The target is a bacterial nitrogen regulatory protein, or possibly one domain of it, with this sequence: MVELAELLSPRRIALDLRPGSRRQLFREIAALVAPDIGVDVERIVDALLEREKLGTTAIGGGIAIPHAKLPELDRMVGAFARLAEPVDFEALDGKPVDLVFVLLAPENASAEHLKALARLARLLRDPALCERLRREQDIKRLHAALTGRAKSQAA

Its site combines nonpolar patches with many positive charges. A helical stretch presents Leu114, Leu117, Ala118 and Ala121, bordered by Lys115, Arg119, Arg122 and Arg125. The site also takes in Ile59, Leu92 and Asp93 in loops, His67 and Lys69 on a strand, and Arg51 and Leu54 on another helix.

The starting design is a 69-residue minibinder: MSREELEEMLESFEEFLEEFFGGDGEDVDEREQEVAVDFFWANYSDGKEMNSDIRRLLLRRFREFLASA

Predicted complex (target, then binder):
Amino acid sequence: MVELAELLSPRRIALDLRPGSRRQLFREIAALVAPDIGVDVERIVDALLEREKLGTTAIGGGIAIPHAKLPELDRMVGAFARLAEPVDFEALDGKPVDLVFVLLAPENASAEHLKALARLARLLRDPALCERLRREQDIKRLHAALTGRAKSQAA
Amino acid sequence: MSREELEEMLESFEEFLEEFFGGDGEDVDEREQEVAVDFFWANYSDGKEMNSDIRRLLLRRFREFLASA
């Protein structure tokens, strides 16, 4: 099982973005990822938008987990963004999205990809974690909260 | 899809639900069900649309997952 710390680097975390649309959001996130995987920004954007056509990646509560497979990848790669202005993701609960975790996977990693998506969805349904993610100003502490290090607080 | 392939899919779906909901899935509403089914199918099928027979099978296995709480 792949640990979230292996998927997410602090360099791929962006705070307080104002993208104005789902396409522009994906472009800004793709710009964080592209240097690490050597894939053009627009190719990443197109893959994410193609997945969105199959149904929203919003999981409710202002959270989305956009995801796509890219044949160029040899490992899963993640990126996280907090939005200062929430974006419409056509969420089933009607809430616009302000917390976004993008997951990109190799084409032949379906089992690992499914497990990572399920784990992310469960993690990001935790209201206490999401409250921290919305308030945190330090990228390293935000990274630690996502990857599990902040769970040292009393349950 | 063969009978064997369908059973493999349904077993994979159960494993996904266990991880997605963290156990018995108490307090899962219809919107959460729809999101979980759509996440699973989009990744499992490589983006093919879900036909009504597959949707019925996944929803039936989901109800069984919830009932096993």

All structures and outcomes here are computed predictions, and none comes from an experiment. The binder residues discussed are all numbered below 50, and the target's above 50.

At the start, the binder's first helix lays Phe16 and Phe20 against the target's nonpolar helical surface, while Glu19 pairs with target Arg122. Its second helix runs from Arg31, beside target Leu92, through Phe39 and Phe40 to Asn43. This design is the initial lead, and each variant is built on and compared with the current lead.

The first variant has methionine in place of Glu18 in the first helix and leucine in place of Phe40 in the second. Predicted binding is reduced. Glu18 only grazes target Arg122, and methionine finds no lasting partner. Leucine still meets target Leu114, as Phe40 does, but contacts shift elsewhere, and the salt bridge from binder Asp46 to target Lys69 disappears. Either replacement could be responsible.

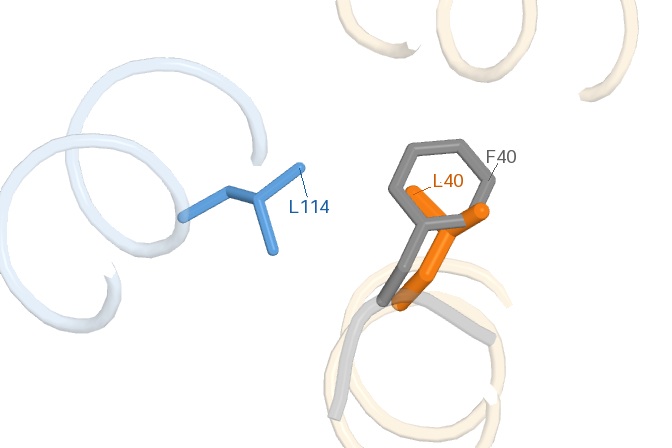
Leucine in place of Phe40 beside target Leu114, with the old side chain gray, the new one orange and the target blue. Only one of the repeated predictions is pictured each time, with dashes for its possible hydrogen bonds; some don't hold up in repeat predictions, and the text doesn't count them.

With glutamine in place of Glu32 in the second helix and alanine in place of the loop residue Gly47, predicted binding is essentially unchanged. Position 32 trades a salt bridge with target Arg125 for a hydrogen bond to the backbone of Ile59, perhaps an even exchange. Position 47 gives up a faint contact with target Leu54. Neither replacement is kept.

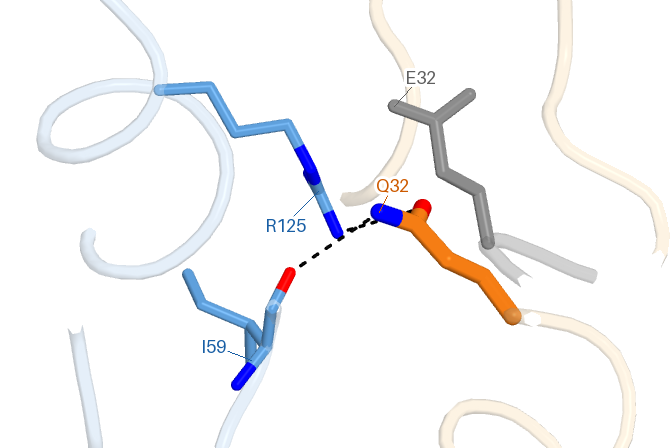
Glutamine in place of Glu32, with target Ile59 and Arg125.

Asparagine in place of Phe16 and serine in place of Glu19, both in the first helix, greatly reduce predicted binding. In the lead, Phe16 rests on target Leu114 and Ala118, while Glu19 engages Arg119 and Arg122. The variant cannot be placed reliably on the target, plausibly because it lacks both a nonpolar anchor and a complementary charge.

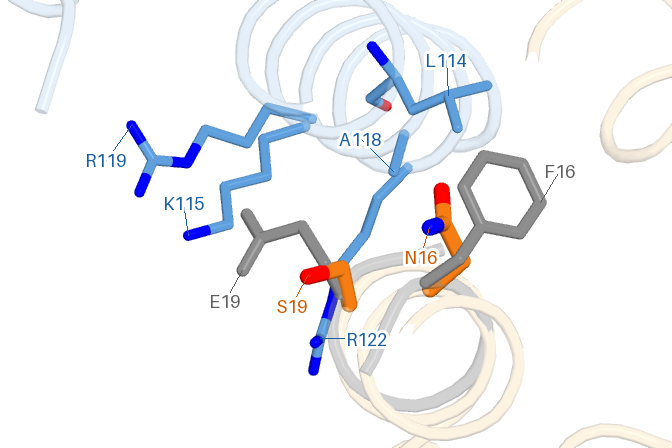
Asparagine in place of Phe16 and serine in place of Glu19, with target Leu114, Ala118, Arg119 and Arg122.

Next comes tryptophan in place of Glu19 alone. Predicted binding is sharply reduced, and no dependable bound arrangement emerges. A bulky neutral ring cannot reproduce the salt bridge to target Arg122, so lost charge, added size or both may be to blame.

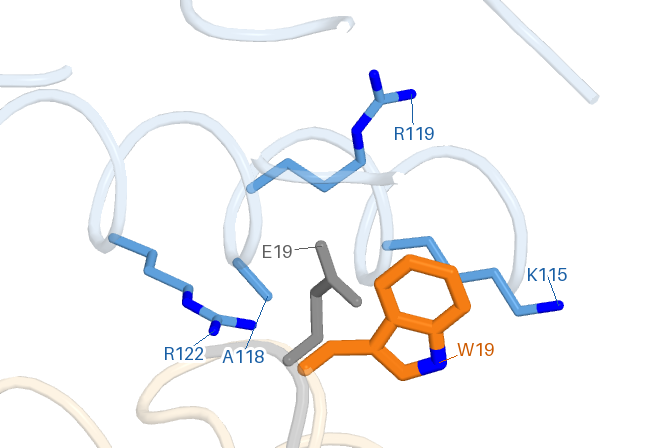
Tryptophan in place of Glu19, near target Lys115, Arg119 and Arg122.

A variant with tyrosine in place of Phe40 and alanine in place of the loop residue Asp46 shows reduced predicted binding. Tyrosine keeps the contact with target Leu114, whereas alanine forfeits the salt bridge to Lys69. That loss is a plausible cause, although a hydroxyl near a nonpolar surface could also carry a cost.

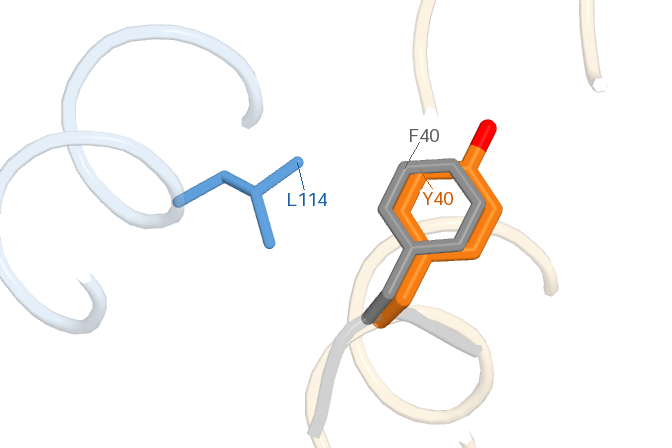
Tyrosine in place of Phe40, beside target Leu114.

Methionine in place of Arg31 and glutamate in place of Tyr44, at opposite ends of the second helix, leave predicted binding about the same. Methionine lies against target Leu92 and Asp93, as arginine does, and also reaches Gly60. Position 44 only skims target Leu114 with either side chain. The lead stands.

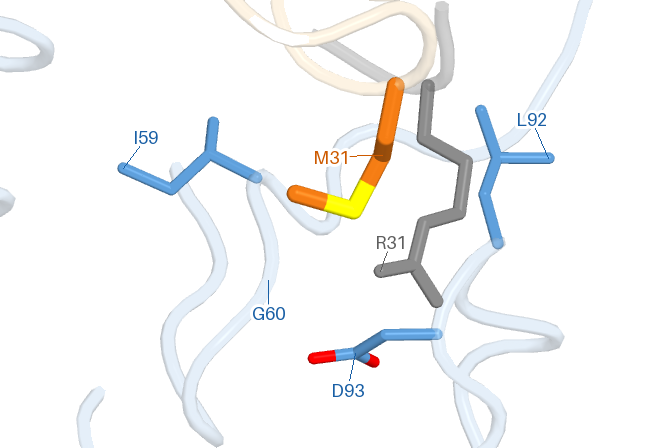
Methionine in place of Arg31, with target Gly60, Leu92 and Asp93.

With asparagine in place of Phe39 and phenylalanine in place of Tyr44, predicted binding is greatly reduced. The variant's position on the target is uncertain. In the lead, Phe39 nestles among target Thr57, Ile59, Ile65 and His67, while Tyr44 is peripheral. A small polar residue at 39 is therefore the likelier cause, though it is not tested alone.

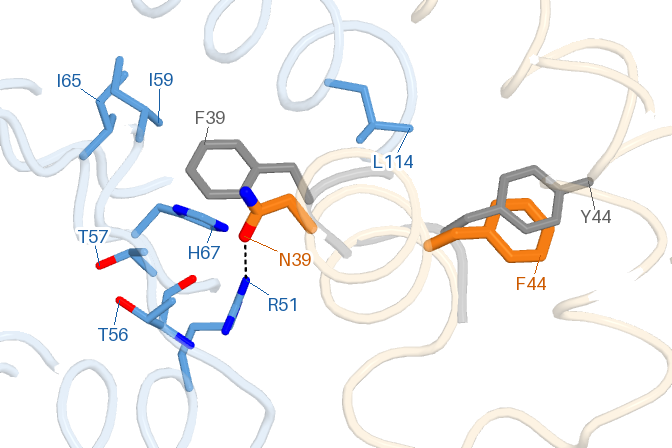
Asparagine in place of Phe39 and phenylalanine in place of Tyr44, with target Thr57, Ile59, Ile65, His67 and Leu114.

Isoleucine in place of Arg31 improves predicted binding. The target partners remain Leu92 and Asp93, and elsewhere binder Phe20 gains packing against target Arg125. A compact, branched side chain may suit Leu92 better than a long, flexible one, which would fit the absence of a gain in the methionine variant. The design with Ile31 becomes the current lead.

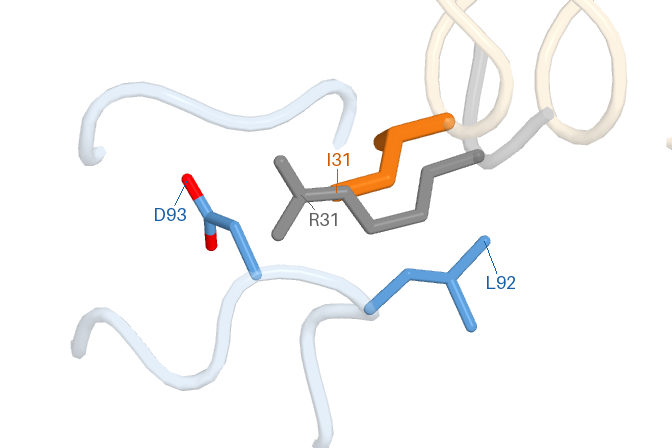
Isoleucine in place of Arg31, with target Leu92 and Asp93.

The next variant carries valine in place of Phe16 and isoleucine in place of Phe39. Predicted binding is strongly reduced, with no trustworthy model of the complex. Both replacements are nonpolar, so that property alone seems insufficient. The shorter side chains may fail to reach target Leu114 and Ala118 from position 16, or the Ile59 and His67 region from 39.

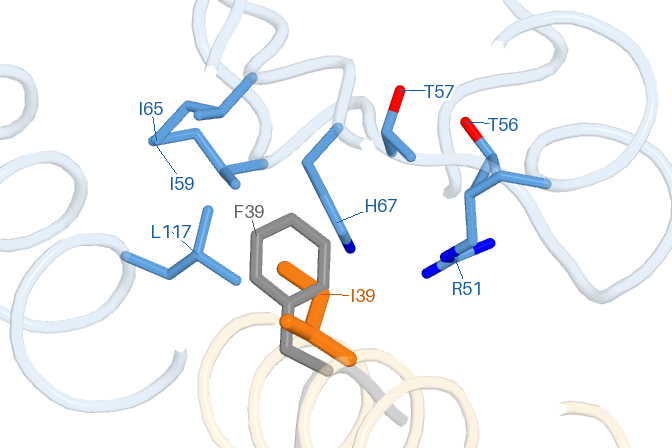
Isoleucine in place of Phe39, with target Thr57, Ile59, Ile65 and His67.

Proline in place of Phe16 reduces predicted binding by a wide margin. It still touches target Leu114 but loses Ala118, and binder Asp46 no longer pairs with target Lys69. Proline offers less surface and lacks the backbone amide hydrogen that a helix uses, so both poorer packing and distortion of the first helix may contribute.

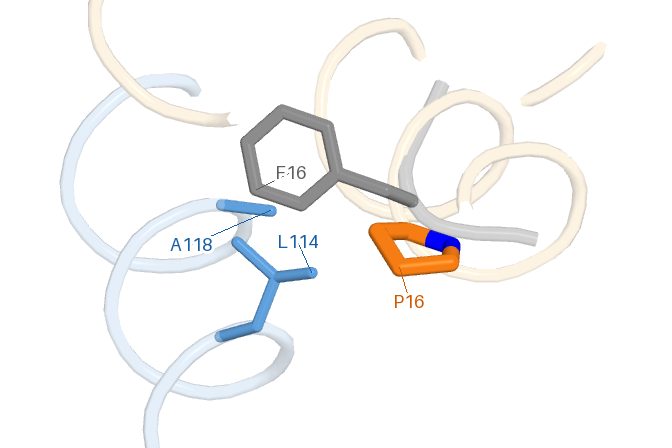
Proline in place of Phe16, with target Leu114 and Ala118.

With aspartate in place of Glu19 and methionine in place of Phe39, predicted binding is improved. In the current lead, Glu19 leans on target Lys115 and forms a salt bridge with Arg119; the shorter aspartate forms salt bridges with both. Methionine leaves the ring's partners around target Ile59 and settles against Leu117. Better charge pairing may explain the gain, but the two effects cannot be separated. Both replacements are carried forward.

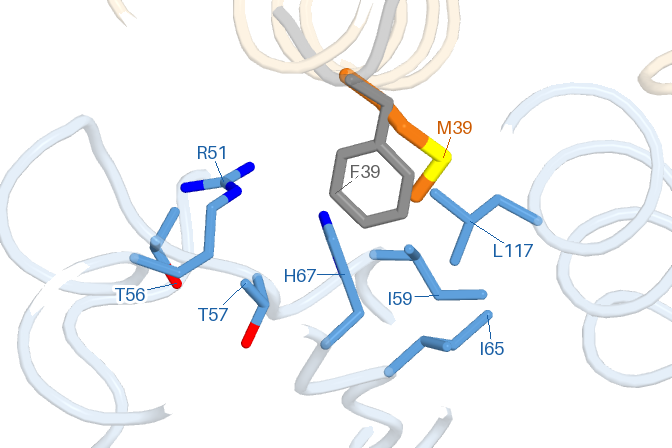
Methionine in place of Phe39, with target Ile59, His67 and Leu117.

In the first helix, methionine in place of Phe20 and leucine in place of Phe21 greatly reduce predicted binding. Methionine retains target Ala118 and Ala121 but loses the packing and backbone hydrogen bond with Arg125. Leucine merely brushes that arginine, against which Phe21 rests. Flat aromatic rings may support its long side chain better than these replacements do.

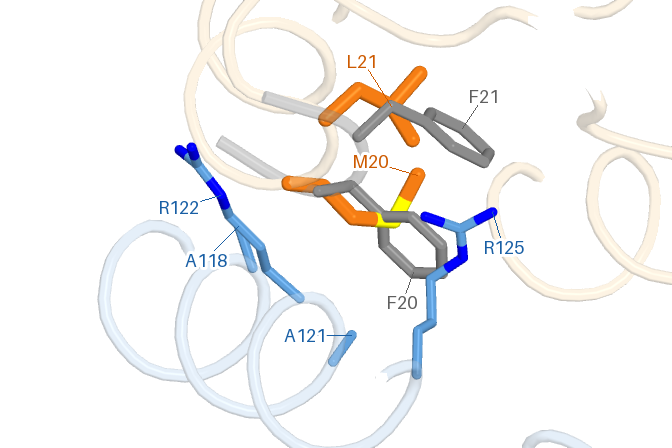
Methionine in place of Phe20 and leucine in place of Phe21, with target Ala118, Ala121, Arg122 and Arg125.

Aspartate in place of Glu32 and serine in place of Asn43 make little difference to predicted binding. The shorter acid preserves the salt bridge with target Arg125. Serine gives up asparagine's hydrogen bond to target His67 and its contact with Leu117, touching Leu114 instead. A new contact between binder Ala42 and target Arg51 may help offset this. The variant is set aside.

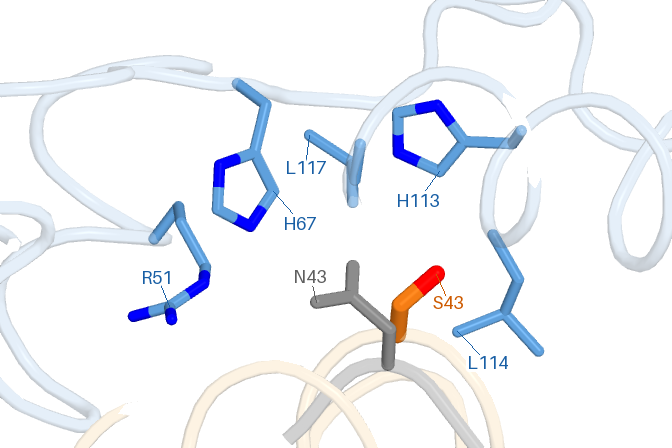
Serine in place of Asn43, with target His67, Leu114 and Leu117.

Glutamate in place of Asp19 is paired with methionine in place of Phe40, and predicted binding is severely reduced. No reliable bound structure is available to explain it. Lengthening the acid may disturb its pairing with target Lys115 and Arg119, but earlier leads tolerate glutamate, which casts more suspicion on removing the ring from target Leu114.

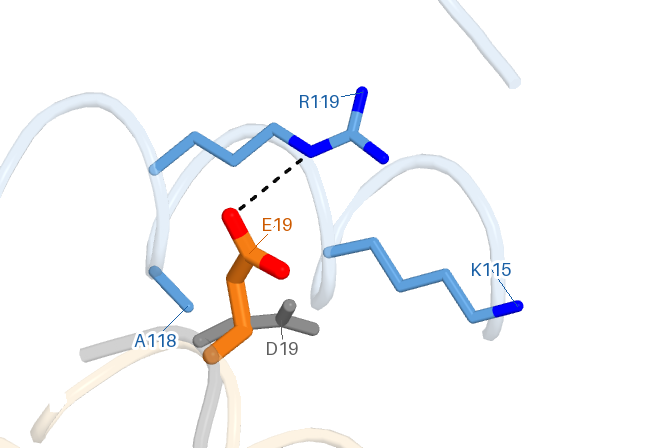
Glutamate in place of Asp19, with target Lys115, Ala118 and Arg119.

Tryptophan in place of Phe20 and isoleucine in place of Ala42, one in each of the contacting helices, improve predicted binding. The larger ring keeps target Ala118 and Ala121 and extends to Ile59, giving up Arg125. Isoleucine sits against target Arg51 and Leu54, which alanine scarcely reaches, and binder Met39 shifts from target Leu117 to His67. Either enlargement may help by filling spare room, and both enter the current lead.

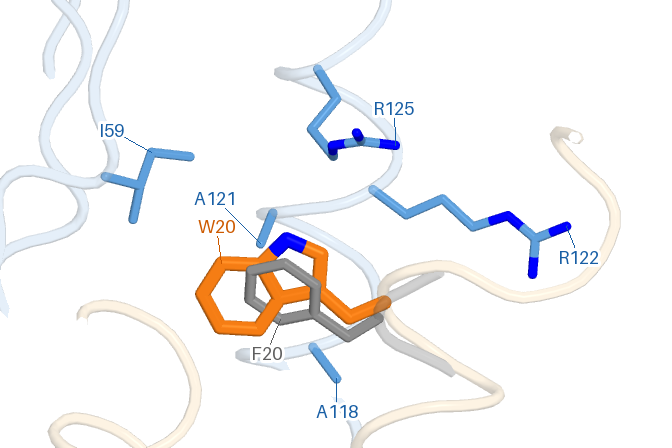
Tryptophan in place of Phe20, with target Ile59, Ala118, Ala121 and Arg125.

With serine in place of the loop residue Asp27 and arginine in place of Asn43, predicted binding is greatly reduced. The variant has no convincing placement. In the lead, Asp27 lies at the fringe of target Arg125, while Asn43 hydrogen-bonds to His67 and touches Leu114. Arginine may crowd that space, and both replacements make the binder less negative against a positive site.

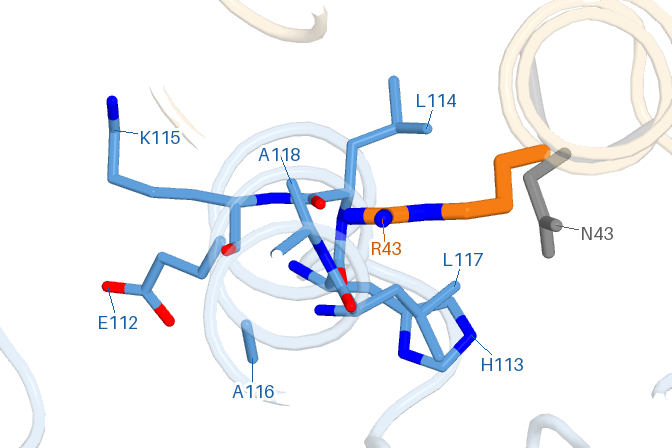
Arginine in place of Asn43, overlaid on the earlier design's bound position, with target His113, Leu114 and Leu117.

Leucine in place of Phe40, this time alone, sharply reduces predicted binding. Phenylalanine rests on target Leu114, whereas leucine now holds no consistent contact with the target. A new backbone hydrogen bond between binder Asp27 and target Arg125 does not make up the difference. This variant isolates position 40 and suggests that the ring's reach and shape matter.

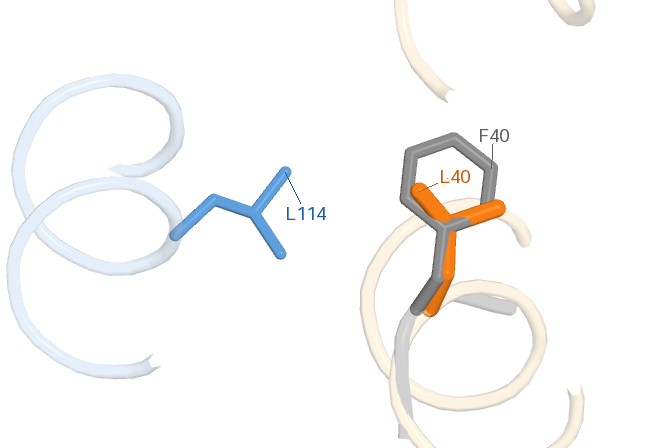
Leucine in place of Phe40, beside target Leu114.

For tyrosine in place of Trp20 together with tryptophan in place of Glu32, predicted binding is much reduced. Tyrosine keeps target Ala118 and Ala121 and regains the backbone hydrogen bond to Arg125, but loses Ile59. Trp32 meets target Ile59 and Gly60 at the expense of the Arg125 salt bridge. Since the glutamine variant loses that bridge harmlessly, bulk at 32 or the smaller, more polar ring at 20 seems a likelier cause.

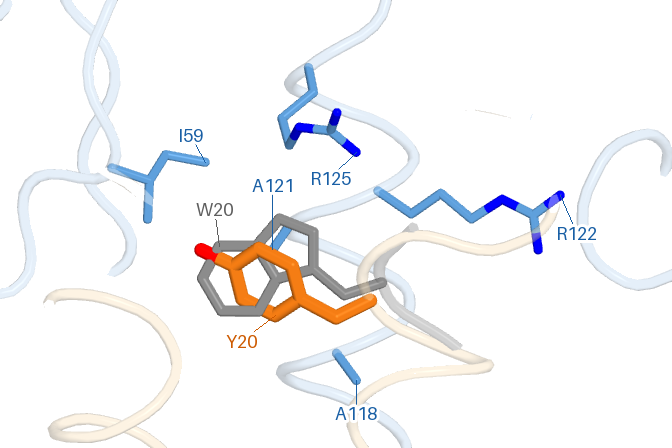
Tyrosine in place of Trp20, with target Ile59, Ala118, Ala121 and Arg125.

Isoleucine in place of Leu6 and alanine in place of Ser12, both in the first helix, leave predicted binding effectively unchanged. Position 6 has no regular target partner before or after, and position 12 loses only a marginal contact with target Leu114. Neither is adopted.

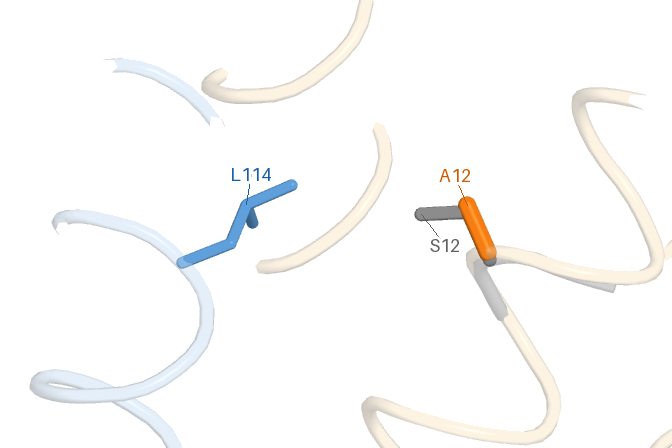
Alanine in place of Ser12, near target Leu114.

The best design overall carries Asp19, Trp20, Ile31, Met39 and Ile42. Its predicted binding is greatly improved over the start, and its interface is modelled with confidence. Its sequence is: MSREELEEMLESFEEFLEDWFGGDGEDVDEIEQEVAVDMFWINYSDGKEMNSDIRRLLLRRFREFLASA

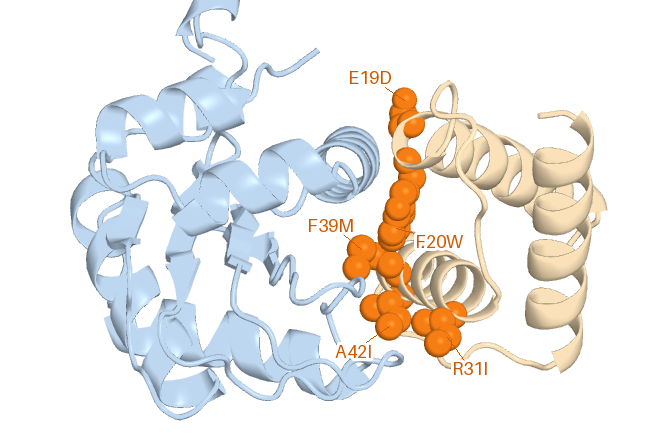
The whole final complex, with the target pale blue, the binder pale orange and the side chains that differ from the start as orange spheres.

For this target, the predictions favor aromatic side chains over the nonpolar helical surface: binder Phe16 on target Leu114 and Ala118, Phe40 on Leu114, and Trp20 spanning Ala118, Ala121 and Ile59. Nearby, binder Phe21 lies against target Arg125. Along the second helix they favor Ile31 by target Leu92, Met39 by His67, and Ile42 by Arg51 and Leu54. Acids complement the positive rim, with binder Asp19 between target Lys115 and Arg119 and Asp46 at Lys69, while the charge at 32 appears dispensable. Of the retained replacements, only Ile31 shows its benefit in isolation.

The predictions most clearly disfavor proline at 16, tryptophan at 19 and leucine at 40. Paired replacements also caution against shrinking the rings at 16, 20 and 21, putting asparagine or isoleucine at 39, and introducing tryptophan at 32 or arginine at 43.